Target, a bacterial DUF1579 domain-containing protein: MTHTFLLEEGTWSARGFLVDNDGVRNPVEGQVTTTHAEDQWMHEGYMRVLAFPPVELSSIYEIVPFHEGSDITQWKSVNPVLGELSGTFTLVDDSILSVYHSPDGTYVGTEYLRKVSPDVYQNRGVLTSSANRVSSWCVELIRTKSGS

Starting design, a 93-residue minibinder: MRVTIQVSPDLTIEIVHRRNDDDDDYYDLLLFREYDSDSSNRTPDGTATFPRDEDDDAALRNALRIALSFFLGFVFSSDEIEDIIDEIMEELQ

Computed backbone of the complex, before any changes:
Amino acid sequence: MTHTFLLEEGTWSARGFLVDNDGVRNPVEGQVTTTHAEDQWMHEGYMRVLAFPPVELSSIYEIVPFHEGSDITQWKSVNPVLGELSGTFTLVDDSILSVYHSPDGTYVGTEYLRKVSPDVYQNRGVLTSSANRVSSWCVELIRTKSGS
Amino acid sequence: MRVTIQVSPDLTIEIVHRRNDDDDDYYDLLLFREYDSDSSNRTPDGTATFPRDEDDDAALRNALRIALSFFLGFVFSSDEIEDIIDEIMEELQ
């Protein structure tokens, strides 16, 4: 299965909801842009949690480009509180799967991105600490700009 | 008015009181990783903006709780967040 999210340059909008550790659902919206440099892919943008007040958090991912013939790669992202998150992206048929952790391994996250069409992905994920949910999310990603 | 709270060696919260063109009072709550005390402008890693209501301390505390829970809830307990809120409220007085 060919993929467009992450594997092609472009800009995507995000819309859905995030559930906090108390089980409270908050609408979210955001935007991310993927660019491909020769030795590093960048995936950066923001997510806005539509609570009262609205809260906006920036995100920056540094992704090792997929080698030709490889279905897995590594990424890093700086979290303001948890430090540098480290994880993998693994291509599995119609989905991109990710597992990641905080530097000391206390926080572990997992998510998938399922291709619905070249311009639409579904994203589901959870971040846990000590077997407890910190947050979970259900987001639809819609491509708004192609890189080329 | 600006209140700065260093919540860890690498993590700083700022609260800035602002007034817009319509004379409305509001607060900007800003999260910074690796705070730099130079006068240069820095892009915050997190932001929240909410109205200032001098007559409703409970509403202000609730707004701070919501925003700080998203900023800090990964690592800081609810009790620690309440302590940070108390410090902010004391400084704003």

The site on the target combines strand residues, including V49 and the run from V55 to S58, with two largely nonpolar loop stretches, A51 to P54 and P80 to G83. The starting binder pairs its fourth strand with the target's E56 and S58 through backbone hydrogen bonds. Its first helix lies against the target's V49, F52, P53, V55 and L57, and the following loop reaches V81, L82, Y107, L127 and V134.

Each effect described here rests on how a computed structure of the interface is rated; neither structures nor outcomes are measured. Every step mutates the binder and is compared with the incumbent, the best design up to that point.

What does A59G do in the binder's first helix?

Prediction: It is very harmful. A59 has no steady contact with the target, yet with glycine there the model cannot place the binder reliably. Lost contacts do not explain this. Glycine makes a backbone more flexible and may weaken the helix that presents much of the binding surface.

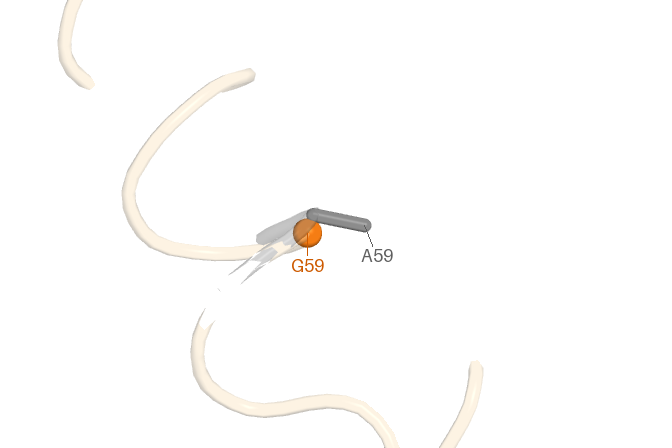
A59G with the variant laid onto the earlier pose, in a scheme of gray for the old side chain, orange for the new and blue for target residues, none of which is close enough to draw here. Each close-up shows one of several predicted models, with close polar atoms joined by dashes; some don't hold up in repeat predictions, and the text doesn't count them.

How does L11I fare in the binder's second strand?

Prediction: It ranks far lower. L11 only grazes the target's P80 and V81, but the isoleucine variant has no dependable binding position. So light a contact explains little. Isoleucine branches closer to the backbone than leucine, which might disturb the binder's own packing.

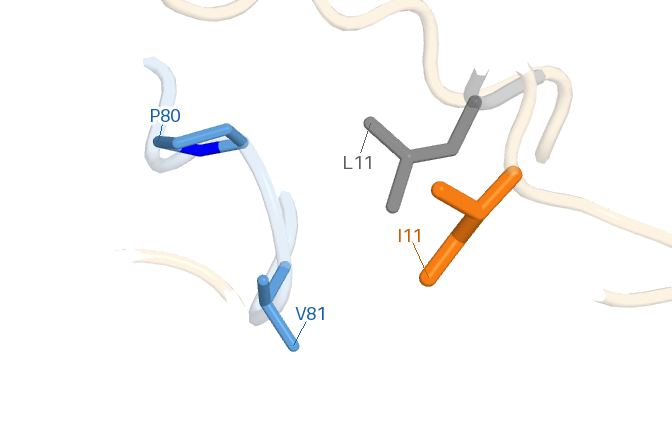
L11I beside the target's P80 and V81.

What happens when T47E in the fourth strand is combined with F71Y in the helix?

Prediction: The pair comes out ahead and becomes the incumbent. The binder shifts, and its strand pairs in a new register. Binder residue 47 moves its backbone hydrogen bonding from the target's E56 to S58, and the binder's T49 takes over at E56. The binder's D45 gives up its bonds to S58 and gains contact with the target's V78.

The ring at binder position 71 moves from the target's V55 and L57 to L57 and P80, while the binder's F50 now covers V55. Tyrosine keeps an aromatic face for this nonpolar surface and adds a polar tip, but the gain cannot be assigned to either mutation alone.

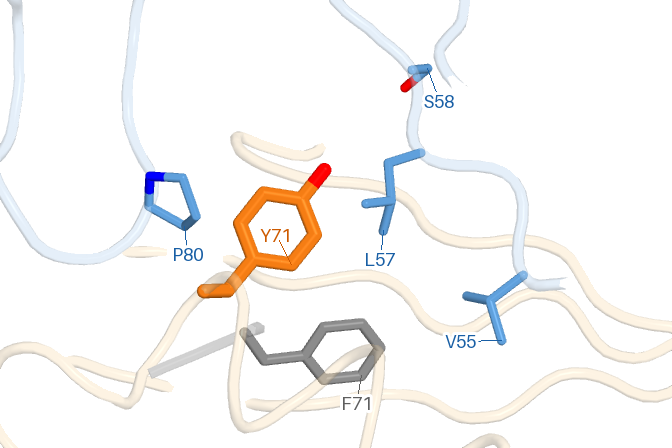
F71Y with the target's V55, L57, S58 and P80.

What is the effect of A63F, also in the helix?

Prediction: The variant falls far behind. The binder's A63 rests against the target's P53, and with phenylalanine no convincing complex forms in the model. A methyl group lets the helix approach the proline closely, and a large ring probably does not fit that gap.

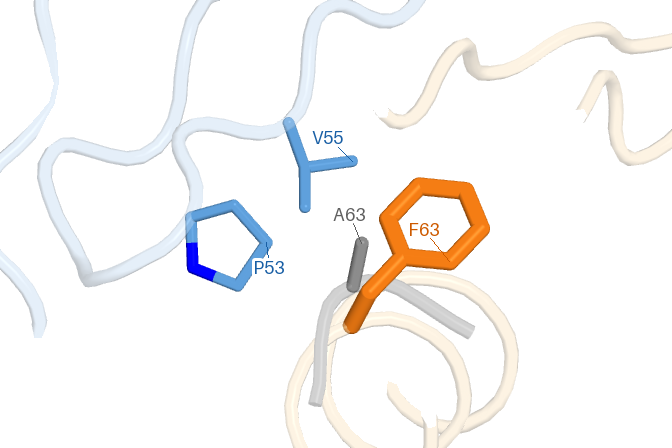
A63F near the target's P53 and V55.

How does the helix mutation S69N compare?

Prediction: It is harmless but brings no clear gain, so the incumbent stays. The binder's S69 makes no lasting target contact, and asparagine just brushes the target's D22. One small polar residue can apparently replace another at this edge of the interface.

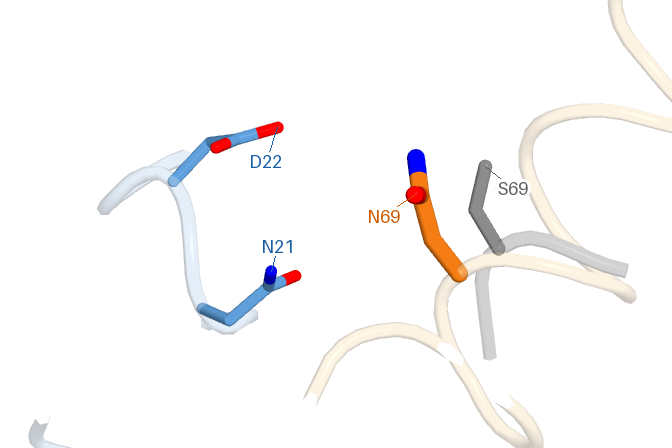
S69N near the target's N21 and D22.

What follows from I66L on the helix's binding face?

Prediction: Binding is expected to diminish sharply. In the incumbent, I66 nestles against the target's V49 and V55, while the leucine variant finds no reliable placement. The two side chains are equally large and similarly nonpolar, so the fit to these valines seems to depend on shape.

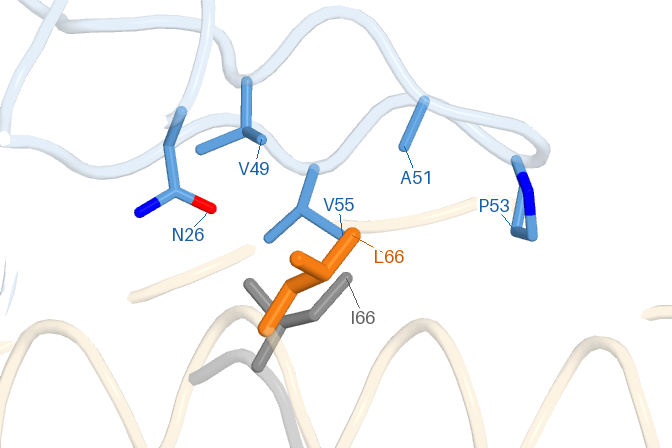
I66L among the target's N26, V49, A51, P53 and V55.

How do R33H in a binder loop and A48R in the fourth strand perform together?

Prediction: They rank much lower. The binder's R33 lies along the target's P80 and G83 and hydrogen bonds to the backbone of P80 and V81, while its A48 only skims V55, E56 and L57. With both changed, the model is unsure where the binder sits. Histidine may be too short to reach the loop backbone, or arginine may crowd the paired strands; this step cannot separate the two.

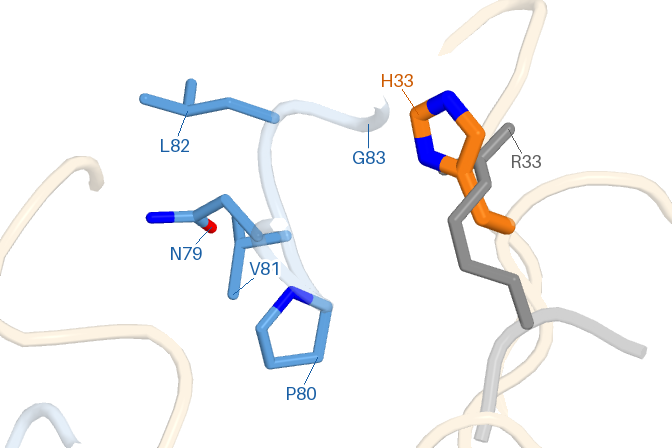
R33H beside the target's loop from N79 to G83.

What does L72I do near the end of the helix?

Prediction: It is helpful, and joins the incumbent. Binder residue 72 touches the target's V81 both before and after, so the new contacts arise elsewhere. The binder's L11 now sits against V81, and its F74 adds N79 and V81. The altered branching may let these neighbours settle more closely around the valine.

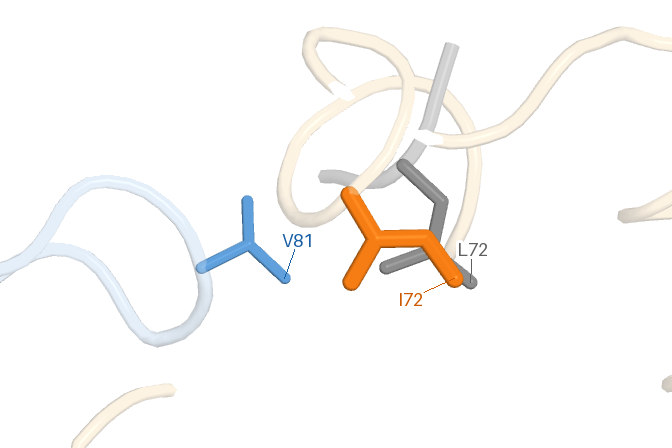
L72I against the target's V81.

What happens with I66V, which removes one carbon from that side chain?

Prediction: It comes out a long way behind. Valine still touches the target's V49 and V55, but the binder's L11 loses V81 and its F74 loses N79. A smaller side chain may fill the space less well and let the helix sit differently. With leucine also disfavoured, both the size and the branching of isoleucine appear to matter.

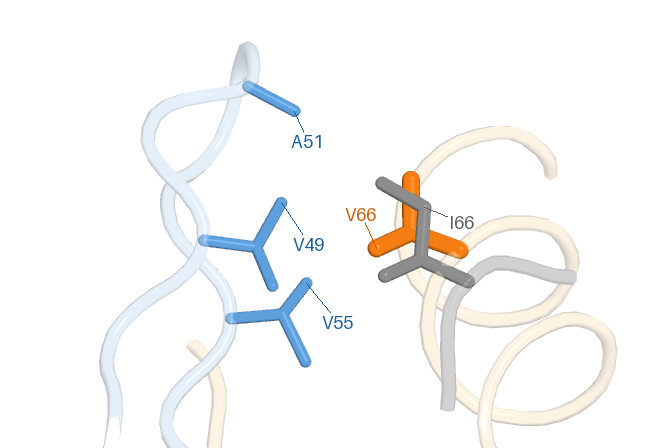
I66V with the target's V49, A51 and V55.

How does the design respond to L31I in the third strand together with R33K?

Prediction: The combination is strongly harmful. The binder's L31 and R33 both lean on the target's P80, and R33 also reaches G83. The variant has no trustworthy modelled position, although it keeps a nonpolar residue and a positive charge. Shape may matter more than chemical class around this proline, but either mutation could be responsible.

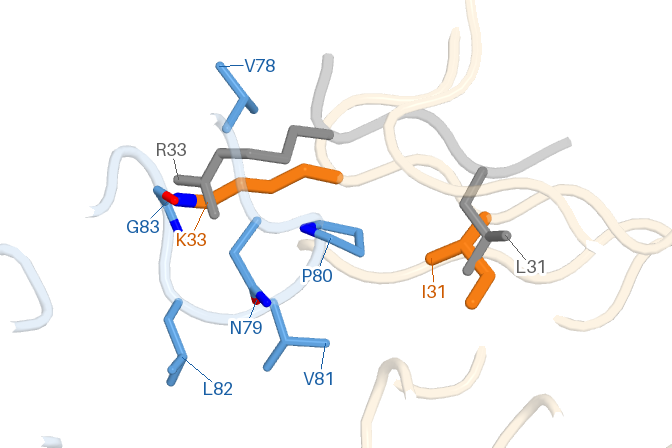
L31I and R33K along the target's V78 to G83.

What do F70L and Y71W do as a pair in the helix?

Prediction: They rank far below the incumbent. There, the binder's F70 covers the target's M47 and L57. Y71 lies against L57 and P80, bonds its side chain to the backbone of S58, and bonds its own backbone to N79. The double variant cannot be positioned with any assurance. Leucine removes a flat ring, while tryptophan adds bulk and lacks the hydroxyl, and either change could spoil the fit.

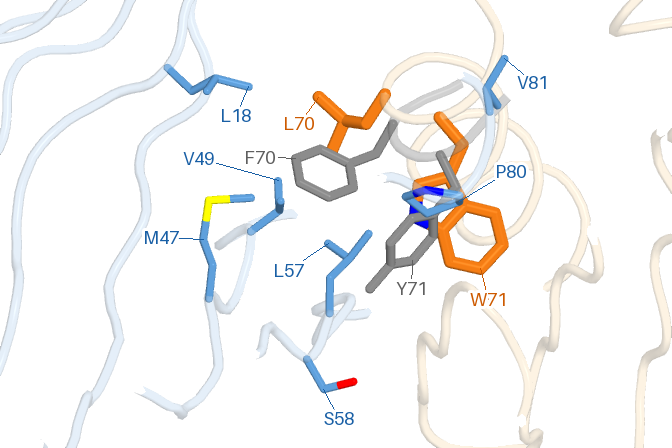
F70L and Y71W among target residues including M47, L57, S58 and P80.

How does F70H fare by itself?

Prediction: Expected binding drops steeply. Histidine leaves the target's M47 and L57, lying instead against A51 and F52 and hydrogen bonding to the backbone of P53. A smaller, polar ring is probably a poor partner for methionine and leucine, and the new bond does not make up the difference.

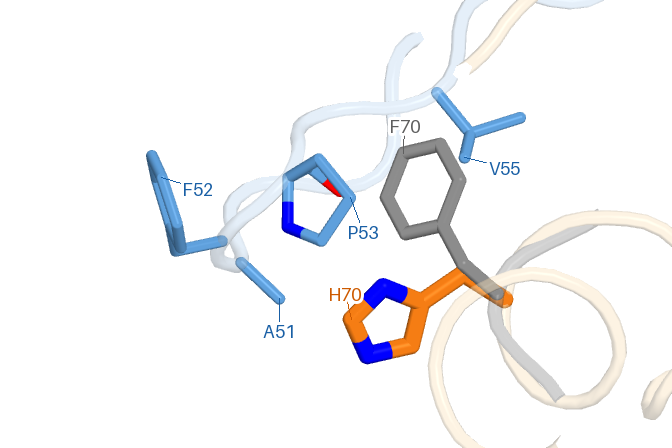
F70H, with the old binder laid onto the new pose, near the target's A51, F52, P53 and V55.

What is the result of T49K in the fourth strand?

Prediction: It is expected to boost binding, and is carried forward. Binder residue 49 keeps its backbone pairing with the target's E56, and the binder's F76 gains contact with V81. A positive charge near the glutamate could be favourable, but no salt bridge appears, so the contacts leave the cause uncertain.

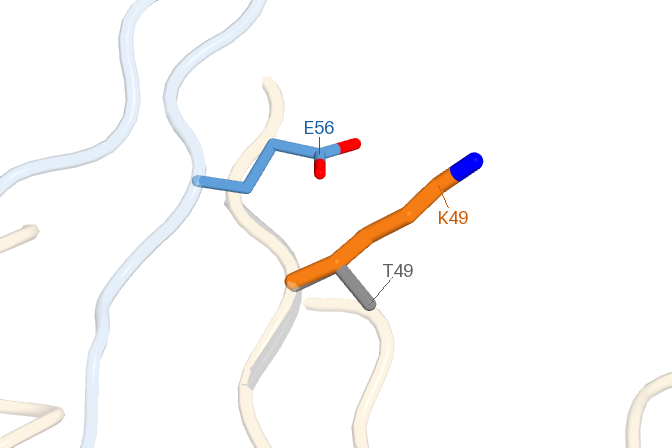
T49K opposite the target's E56.

What does F74E do in the loop after the helix?

Prediction: It is very harmful. The binder's F74 sits among the target's N79, V81, L82, Y107 and L127, with a backbone hydrogen bond to Y107. Glutamate touches only Y107 and V134 and lacks that bond. The binder's L11 and F76 also lose V81, and Y71 loses its bond to N79. A charged group likely suits this mostly nonpolar hollow poorly, loosening the surrounding contacts too.

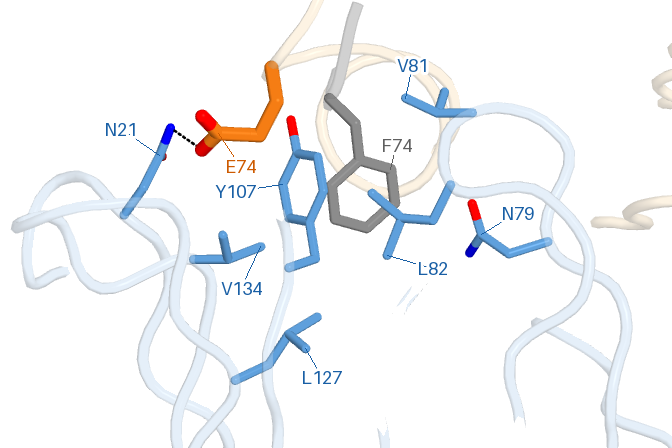
F74E among target residues including N79, V81, L82, Y107, L127 and V134.

How does Y71L compare?

Prediction: It ranks lower, a clear but not drastic loss, and the incumbent stands. Leucine retains the target's L57 but loses P80 and the hydrogen bonds to S58 and N79. The binder's F70 moves off the target's M47 toward L18, N26 and V49, and the binder's L11 and A59 lose V81 and P53, respectively. Tyrosine's length and hydroxyl appear to tie the target's strand and loop together in a way leucine cannot.

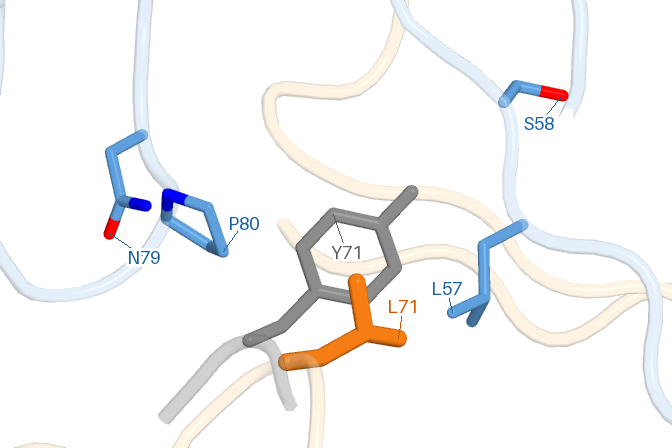
Y71L with the target's L57, S58, N79 and P80.

The best design overall carries T47E, T49K, F71Y and L72I. It ranks far above the starting design, and its interface is predicted with confidence.

Final design: MRVTIQVSPDLTIEIVHRRNDDDDDYYDLLLFREYDSDSSNRTPDGEAKFPRDEDDDAALRNALRIALSFYIGFVFSSDEIEDIIDEIMEELQ

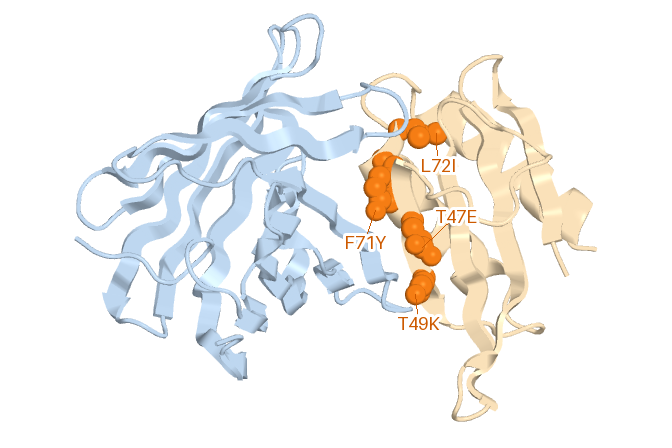
The whole final complex, with the target pale blue, the binder pale orange and the side chains that differ from the start as orange spheres.

For this target, the predictions favour a binder strand paired with the target's E56 and S58, here through the backbones of K49 and E47, beside a closely fitted nonpolar helix face. That face does best with a small alanine at binder position 63 against the target's P53, isoleucine at 66 against V49 and V55, and phenylalanine at 70 over M47 and L57. Tyrosine at binder position 71 spans the target's L57 and P80 and adds a hydrogen bond to S58. Phenylalanine at 74 fills the hollow by the target's L82, Y107 and L127, while the binder's L11, I72, V75 and F76 surround V81.

The binder's L31 and R33 are worth keeping at the target's P80, though they were only changed in paired mutations, and position 69 tolerates another small polar residue. The predictions argue against glycine at binder position 59, bulk at 63, a polar ring at 70, leucine at 71 and a negative charge at 74. They also warn against assuming that similar nonpolar residues are interchangeable at 11 and 66.